# Replacements in an antibody Fv against a rice ACB domain

The target was the ACB domain of acyl-CoA-binding domain-containing protein 3 from Oryza sativa subsp. japonica.

Target sequence: LQEDFEEYAEKVKTLPESTSNEDKLILYGLYKQATVGDVNTSRPGIFAQRDRAKWDAWKAVEGKSKEEAMSDYITKVKQLQEEAAA

Starting Fv, numbered sequentially along each chain: VH: EVQLVESGGGLVQPGGSLRLSCAASGFTFDFDETNWVRQAPGKGLEWVGEISNYLGSITTHYAESVKGRFTISRDDSKNSLYLQMNSLKTEDTAVYYCARIQWTIDWGFTFTQVSAPWGQGTTVTVSS VL: DIVMTQTPLSLSVTPGQPASISCKSSQSLLSDDGTNDLNWVLQKPGQSPQRLIYEATNRDSGVPDRFSGSGSGTDFTLKISRVEAEDVGVYYCMQILSILTFGQGTKLEIK

A model of the two together, with the target as the first chain:
């Protein structure tokens, strides 16, 4: 699983630049949950909207095991690869 | 490319109202910040306010000098933003620009600027 | 608000000579992502502002390589290696870490 996760963390770079920021944030949240675990910081202030978006994406996957997050990350990358090929 | 066109400027008396428009064209990302920036004759640039869109989450912020008098809104069906200016003062006389920053996230999960267009400006004159 | 201080406020430069503009912020412009949230814009006579440099060091598309940005944190510099007549106008640094604030502007003239 760890090796597959690392493989797909590299393969994600082959996705088109038109990939939405929403999908990139989903991948970010899963990546943080897989590598760090549950969100461990306070929500950024209202003027830090970009930082808040990343924090919210990580918070949204709070409670997943690192293994679940790795598996979901790989699945999401595969899904986006299939959508790009269509 | 994103292009911005302001309109709605004109001559108005102190205490009057005016509504400026900022029409956007071109593709948009799901992360943008649009700012109203003004420039008094012979002066530098001064921020007036912003409206941000982060995945449909809309926020506004205003310079202290215009709080309570100016309101920024958006109409996504017309791809336009508006600056409603009430209780205008002579010190509000300026060229008003809209300026947008469009963001993307790279694969290192860092925000980077895709584009930062400025409109041509629209002139507001507040005079007796 | 983050205060932006530009020096000098005016430059008069012989064509072909270098120019340098300093911009200092009242607090660090490094984002949590590690990028410097500092842009340089140029307002040519009779025109609206346009971006020259983003994230302190990156030239915008179509900007000649004689323009370069440097610095990090609170201290930033815009350099023009060889000033040309088309470079005249007012240069502003602007920070985008929080609500936008601008330096006072530096007017560049050819002497």
């Amino acid at each position: 699983l760890q090796e597959d996760f690392e493989e797909y963390a590299e393969k994600v770079k082959t996705l088109p630049e038109s990939t939405s920021n929403e999908d990139k944030l989903i991948l970010y949240g899963l990546y943080k949950q897989a590598t760090v675990g549950d969100v461990n910081t306070s929500r950024p202030g209202i003027f830090a909207q970009r930082d808040r978006a990343k924090w919210d994406a990580w918070k949204a996957v709070e409670g997943k095991s690192k293994e679940e997050a790795m598996s979901d990350y790989i699945t999401k990358v595969k899904q986006l690869q299939e959508e790009a090929a269509a | 490319e994103v292009q911005l066109v302001e309109s709605g400027g004109g001559l108005v008396q102190p205490g009057g109202s005016l509504r400026l428009s900022c029409a956007a064209s071109g593709f948009t990302f799901d992360f943008d910040e649009t700012n109203w920036v003004r420039q008094a004759p012979g002066k530098g640039l001064e921020w007036v306010g912003e409206i941000s869109n982060y995945l449909g989450s809309i926020t506004t912020h205003y310079a202290e000098s215009v709080k309570g008098r100016f309101t920024i809104s958006r109409d996504d069906s017309k791809n336009s933003l508006y600056l409603q200016m009430n209780s205008l003062k002579t010190e509000d006389t300026a060229v008003y620009y809209c300026a947008r920053i469009q963001w993307t996230i790279d694969w290192g999960f860092t925000f980077t600027q895709v584009s930062a267009p400025w409109g041509q400006g629209t002139t507001v004159t507040v005079s007796s | 608000d983050i205060v932006m201080t530009q020096t000098p406020l005016s430059l008069s430069v012989t064509p072909g000579q270098p120019a340098s503009i300093s911009c200092k912020s009242s607090q660090s412009l490094l984002s949590d992502d590690g990028t410097n949230d500092l842009n340089w814009v140029l307002q040519k006579p009779g025109q609206s502002p346009q971006r020259l440099i983003y994230e302190a060091t990156n030239r915008d598309s179509g900007v000649p390589d004689r323009f370069s940005g440097s610095g990090s944190g609170t201290d930033f510099t815009l350099k023009i290696s060889r000033v040309e007549a088309e470079d005249v106008g007012v240069y502003y640094c602007m920070q985008i870490l929080s609500i936008l604030t601008f330096g006072q502007g530096t007017k560049l003239e050819i002497k």

All complexes were modelled and all binding outcomes predicted from them, not measured.

## Variant 1

The first variant combined H:F31W/H:F109R/L:D37E/L:I99E (H: and L: mark the binder's heavy and light chains; target residues have no prefix). In the starting baseline, H:Phe31 touched Asn21, Leu25 and Ala53, and H:Phe109 lay against Leu27, Tyr28 and Tyr31. L:Asp37 paired with Arg50, and L:Ile99 met Phe47.

With these replacements, the binder was predicted to bind far less tightly. H:Arg109 reached the Ala9 backbone and kept Tyr31, but lost Leu27, Tyr28 and a backbone hydrogen bond to Lys54. The other replaced positions kept their partners, so a charge in this hydrophobic patch was the likeliest cause, though it was not isolated.

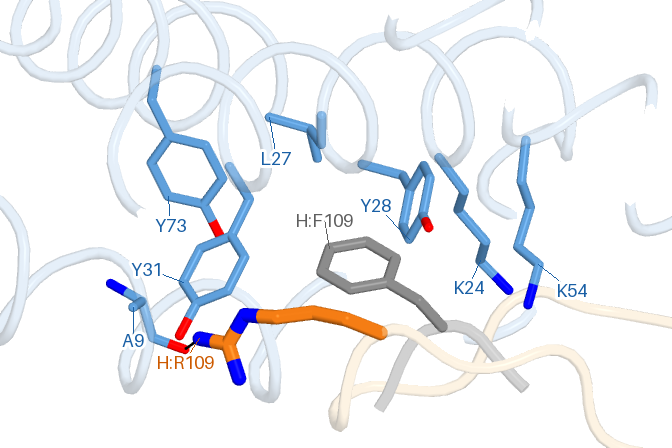
H:F109R near Ala9, Leu27, Tyr28 and Tyr31, with the old side chain gray, the new one orange and target residues blue. In every panel, a dashed line is a polar contact in that particular model; the description keeps to bonds found in a majority of the models.

## Variant 2

Next came H:Y54Q/H:T59S/H:F111S/L:L97E. H:Tyr54 had rested on Gln49 and Arg50, and H:Phe111 on Arg50 and Lys54. H:Thr59 grazed Gln49, and L:Leu97 grazed Phe47 and Arg50.

The predicted effect was a much looser hold. H:Gln54 moved to Arg52, Ala53 and Asp56, H:Ser111 lost Lys54, and L:Glu97 sat near Asp51. Lost aromatic packing and repulsion between acids may both have contributed.

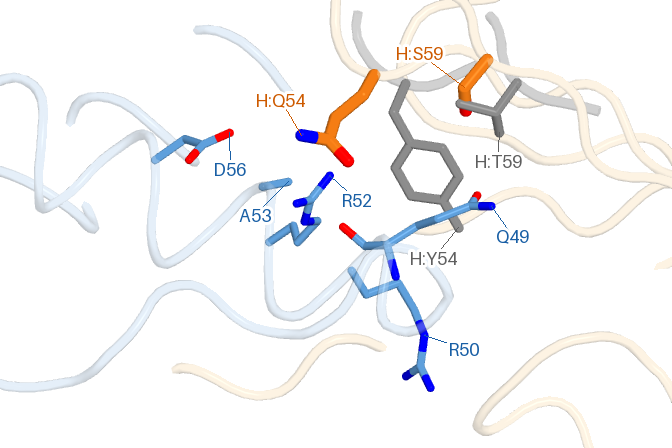
H:Y54Q/H:T59S with Gln49, Arg50, Arg52, Ala53 and Asp56.

## Variant 3

H:I105Y replaced a CDR-H3 isoleucine that nestled against Asn21, Lys24 and Leu25, its backbone hydrogen-bonded to the first two.

This variant was computed to bind far less tightly than the baseline. The tyrosine kept those bonds and reached Tyr28 and Lys54, but H:Thr104 lost its bond to Asn21 and H:Trp107 left Thr19. The larger ring probably displaced its neighbours.

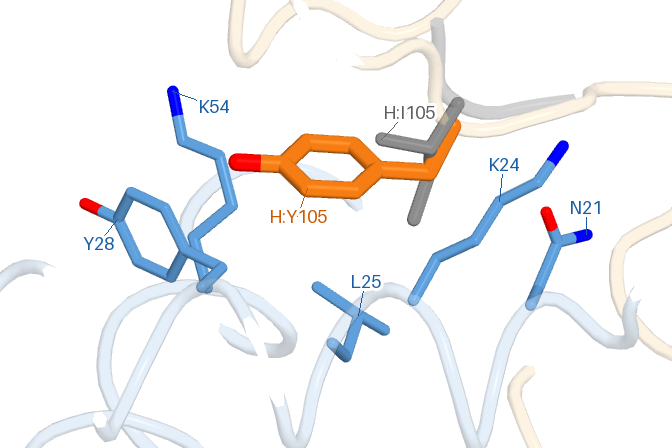
H:I105Y among Asn21, Lys24, Leu25, Tyr28 and Lys54.

## Variant 4

H:F109W enlarged the CDR-H3 ring lying against the helical residues Leu27, Tyr28 and Tyr31.

Once it was in place, the binder was predicted to bind slightly more tightly, and this became the baseline. Tryptophan kept the same partners and the backbone bond to Lys54, perhaps covering the patch a little more fully.

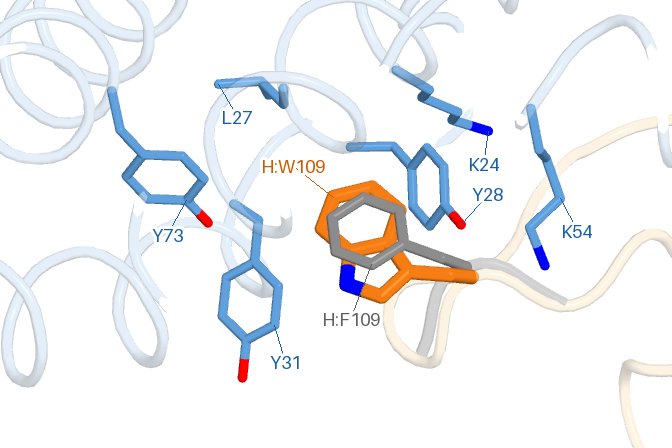
H:F109W beside Leu27, Tyr28, Tyr31 and Lys54.

## Variant 5

In H:F29S/H:I105V/H:W107L/L:S98R, the most engaged of the old residues was H:Trp107, spanning Val12, Lys13, Leu15, Lys24 and Leu27. H:Ile105 touched Lys24 and Leu25, L:Ser98 brushed Phe47, and H:Phe29 had no lasting target contact.

The combination badly hurt predicted binding. H:Leu107 retained only Val12, and nearby H:Trp109 lost Tyr31, while H:Val105 kept its contacts and L:Arg98 leaned on Phe47. No single replacement could be blamed. Trimming two CDR-H3 side chains together may have loosened that loop, or H:Phe29 may have supported CDR-H1 from within.

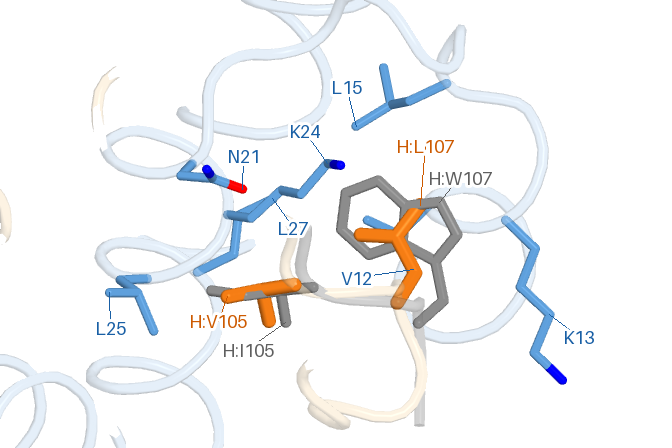
H:W107L/H:I105V with Val12, Lys13, Leu15, Lys24 and Leu25.

## Variant 6

L:S98R was then tried alone, replacing the CDR-L3 serine at the edge of Phe47.

It left predicted binding about where the baseline had it, and was not kept. Arginine made fuller contact with Phe47 to no evident benefit, and seemed unlikely to explain the previous loss by itself.

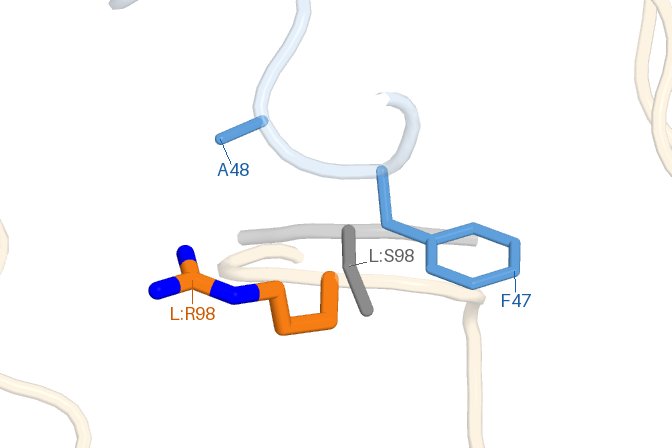
L:S98R beside Phe47 and Ala48.

## Variant 7

H:S57D/H:I105V/H:W109F/L:S31N altered two serines without steady target contacts, the isoleucine on Lys24 and Leu25, and the tryptophan on Leu27, Tyr28 and Tyr31.

With this set, the modelled binder held less tightly. H:Val105 and H:Phe109 kept their partners, L:Asn31 skimmed Arg50, and H:Asp57 approached Asp56. Repulsion there and the return to the smaller ring were plausible costs, and the valine could not be cleared.

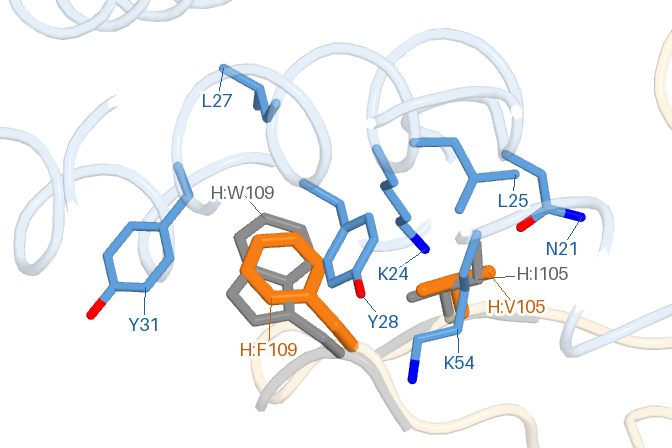
H:W109F/H:I105V with Lys24, Leu25, Leu27, Tyr28 and Tyr31.

## Variant 8

Before H:F31L/H:Y54F/H:T110K/H:T112V, the baseline had H:Phe31 against Asn21, Leu25 and Ala53, and H:Tyr54 against Ala53. Neither threonine engaged the target steadily.

The predicted effect was a tighter hold, and all four replacements entered the baseline. H:Leu31 touched only Asn21, H:Phe54 settled on Gln49 and Arg50, and H:Lys110 and H:Val112 made no lasting contact. The smaller leucine may have let the CDR-H2 ring seat better, but the credit belonged to the set.

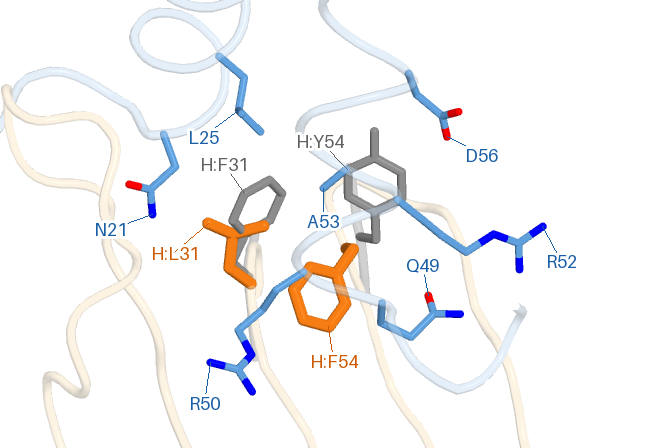
H:Y54F/H:F31L with Asn21, Leu25, Gln49, Arg50 and Ala53.

## Variant 9

H:F54Y/H:W107L/L:D32S/L:S98R followed. H:Phe54 had lain on Gln49 and Arg50, and H:Trp107 across Val12, Lys13, Leu15, Thr19, Lys24 and Leu27. L:Asp32 faced the like-charged Asp51, and L:Ser98 brushed Phe47.

This variant was predicted to bind about as tightly as the baseline, which stayed. H:Tyr54 kept both partners, H:Leu107 held Lys13, Leu15 and Lys24, L:Ser32 hydrogen-bonded to Asp51, and L:Arg98 only grazed Phe47. Small gains and losses may have cancelled.

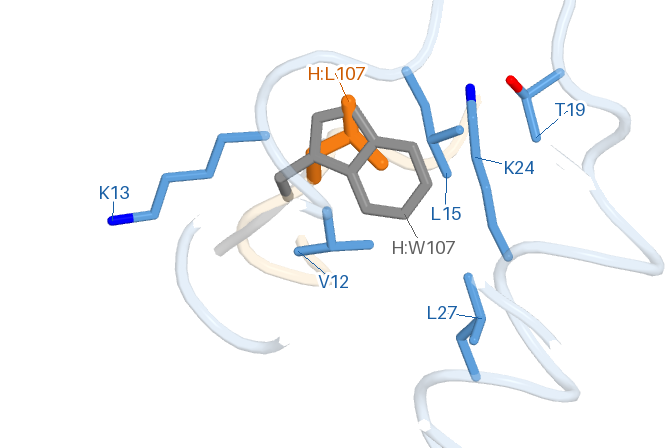
H:W107L among Val12, Lys13, Leu15, Thr19, Lys24 and Leu27.

## Variant 10

H:L55H/H:W107E/L:D33Y/L:S98M changed the same tryptophan and the serine by Phe47, along with H:Leu55, which touched Glu22 and Leu25, and L:Asp33, salt-bridged to Lys54.

Once these were made, the binder was predicted to bind far more loosely, and its pose shifted. H:Glu107 scarcely reached Lys13, and H:His55 only skimmed Leu25 and Ala53. L:Tyr33 traded the salt bridge for Tyr28, and L:Met98 met Ala48. Losing hydrophobic packing and a charge pair together probably unseated the binder.

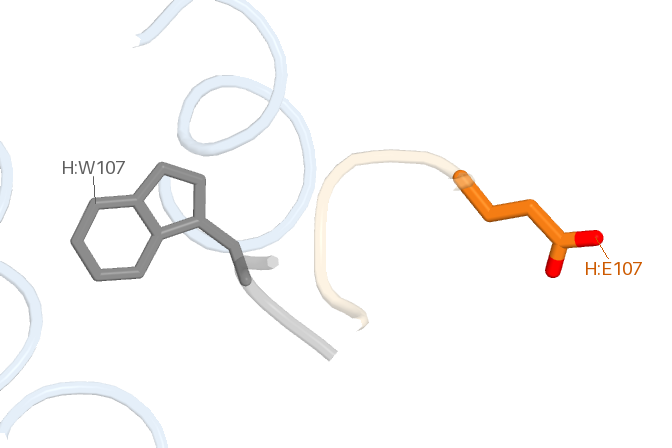
H:W107E, with the old binder laid onto the new pose and no target residue close enough to draw.

## Variant 11

L:I96V shortened a CDR-L3 residue that hydrogen-bonded to Arg50 through its backbone.

It neither helped nor hurt predicted binding appreciably, and the baseline stood. Valine kept the bond, which presumably depended little on the side chain.

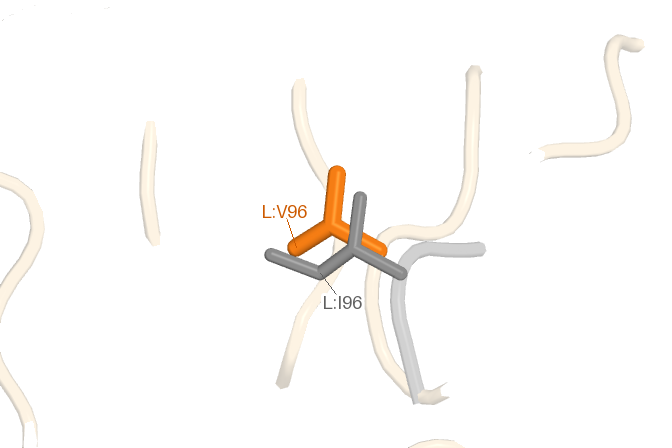
L:I96V, with no target residue near enough to show.

## Variant 12

H:W107Q put an amide in place of the indole stretching from Val12 and Leu15 to Lys24 and Leu27.

By prediction, this made a far looser binder than the baseline. Glutamine touched Lys13 and bonded to the Leu15 backbone but gave up the other packing, while H:Asp30 and H:Thr104 lost bonds to Asn21 and Lys24, respectively. A new hydrogen bond apparently could not substitute for nonpolar surface here.

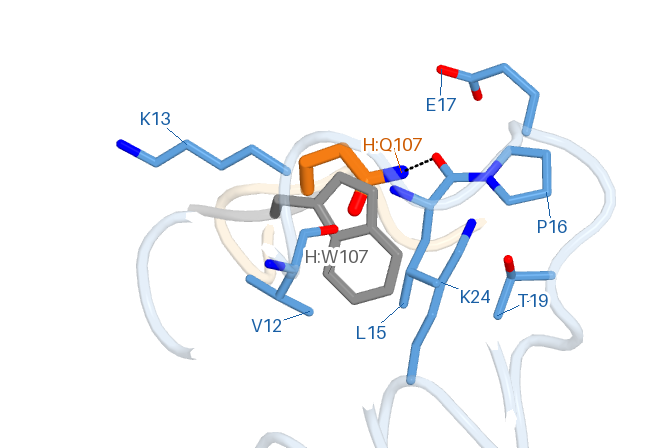
H:W107Q with Val12, Lys13, Leu15, Thr19 and Lys24.

## Variant 13

H:L31N exchanged the CDR-H1 leucine on Asn21 for a polar residue of similar size.

With it, the binder was expected to bind less tightly. H:Asn31 still touched Asn21, but H:Asp30 and H:Thr104 both lost their hydrogen bonds to that residue, and H:Phe54 left Gln49. New polar contacts to Gln49 and Arg50 did not compensate, suggesting that leucine helped organize the Asn21 site.

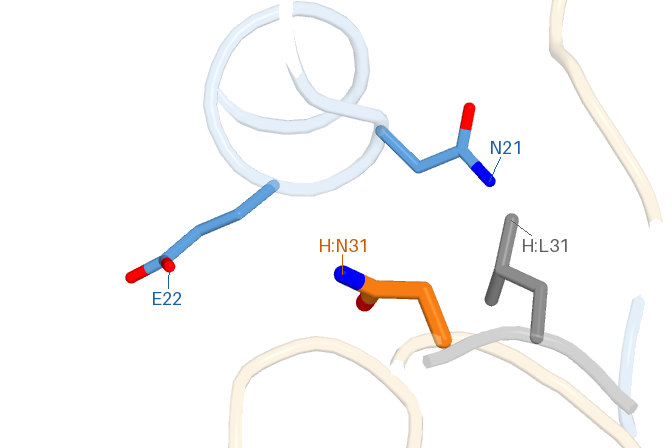
H:L31N beside Asn21 and Glu22.

## Variant 14

H:W107L alone replaced the indole that covered Val12, Lys13, Leu15, Thr19, Lys24 and Leu27.

The computed hold was about the same, and tryptophan stayed. Leucine retained Lys13, Leu15 and Lys24, while H:Trp109 picked up Val12. Set against glutamine, this suggested that hydrophobicity mattered more than size, and that this replacement alone did not explain variant 5.

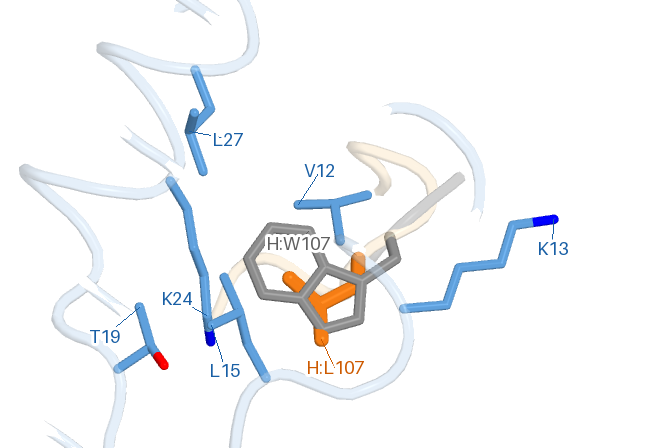
H:W107L with Val12, Lys13, Leu15, Thr19, Lys24 and Leu27.

## Variant 15

L:D32S removed the CDR-L1 carboxylate lying close to Asp51.

This variant was predicted to bind slightly more tightly than the baseline and took its place. Serine hydrogen-bonded to Asp51 with no other contacts changing, so the gain likely came from turning a repulsion into a favorable polar contact.

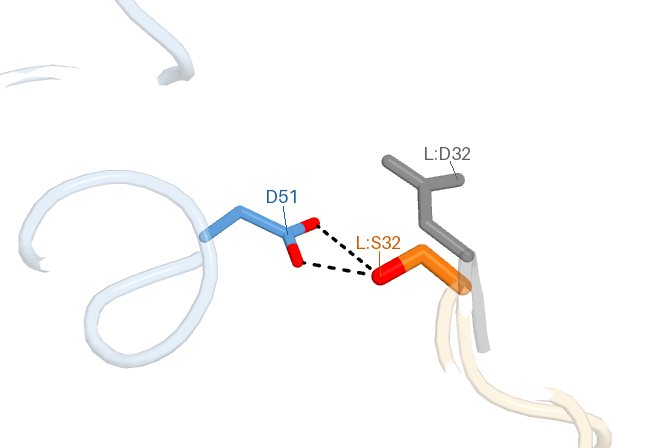
L:D32S beside Asp51.

## Variant 16

H:W107L was tried with L:Ser32 in place, again replacing the tryptophan spread over the Leu15 and Lys24 patch.

Once leucine was in, the binder was predicted to bind much as before, and the baseline was retained. Leucine again held Lys13, Leu15 and Lys24, apparently enough nonpolar contact, even though H:Leu55 left Leu25 and H:Thr104 lost its bond to Lys24.

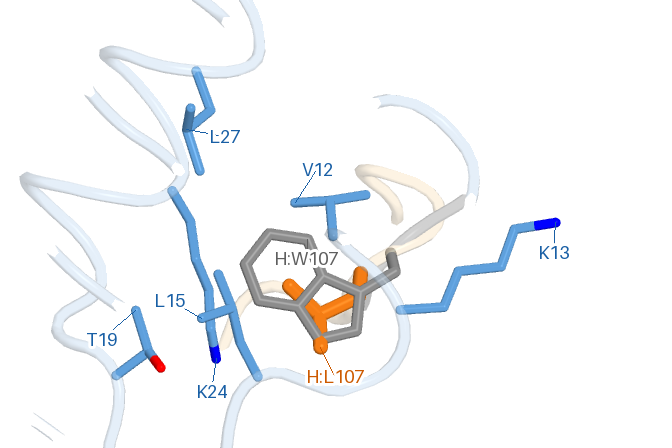
H:W107L amid Val12, Lys13, Leu15, Thr19, Lys24 and Leu27.

## What the target wants

The best design was variant 15, carrying H:F31L/H:Y54F/H:F109W/H:T110K/H:T112V/L:D32S. It was predicted to bind far better than the start, with a confidently modelled interface.

Final sequence: VH: EVQLVESGGGLVQPGGSLRLSCAASGFTFDLDETNWVRQAPGKGLEWVGEISNFLGSITTHYAESVKGRFTISRDDSKNSLYLQMNSLKTEDTAVYYCARIQWTIDWGWKFVQVSAPWGQGTTVTVSS VL: DIVMTQTPLSLSVTPGQPASISCKSSQSLLSSDGTNDLNWVLQKPGQSPQRLIYEATNRDSGVPDRFSGSGSGTDFTLKISRVEAEDVGVYYCMQILSILTFGQGTKLEIK

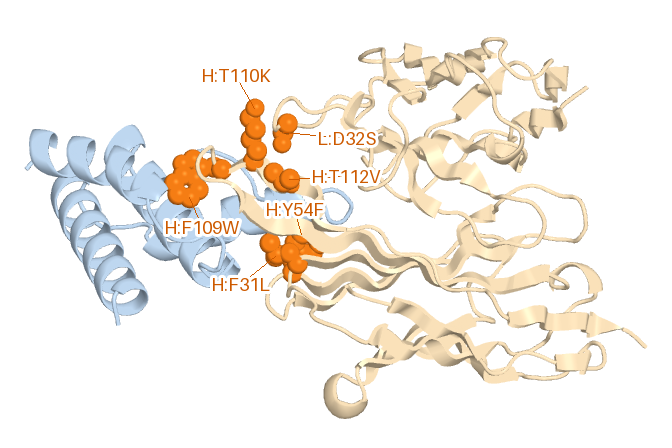
The final complex, target pale blue and binder pale orange, with side chains that differ from the start as orange spheres.

The predictions favored a hydrophobic CDR-H3 laid across the helix bearing Lys24, Leu25, Leu27 and Tyr28. That meant isoleucine at H:105, tryptophan or leucine at H:107, and an aromatic at H:109, with tryptophan slightly ahead. Around Asn21, they preferred leucine to asparagine at H:31, alongside hydrogen bonds from H:Asp30 and H:Thr104.

On the other side of the site, the favored design packed H:Phe54 and H:Phe111 against Arg50 and paired L:Asp37 with Arg50 and L:Asp33 with Lys54, though none of these was tested alone. Facing Asp51, neutral serine at L:32 did slightly better than aspartate.

The predictions argued against tyrosine's bulk at H:105 and polar residues at H:107. Less directly, they disfavored arginine at H:109 and added acids near Asp51 or Asp56. Extra contacts brought no predicted gain when they came at the expense of the hydrogen bonds to Asn21.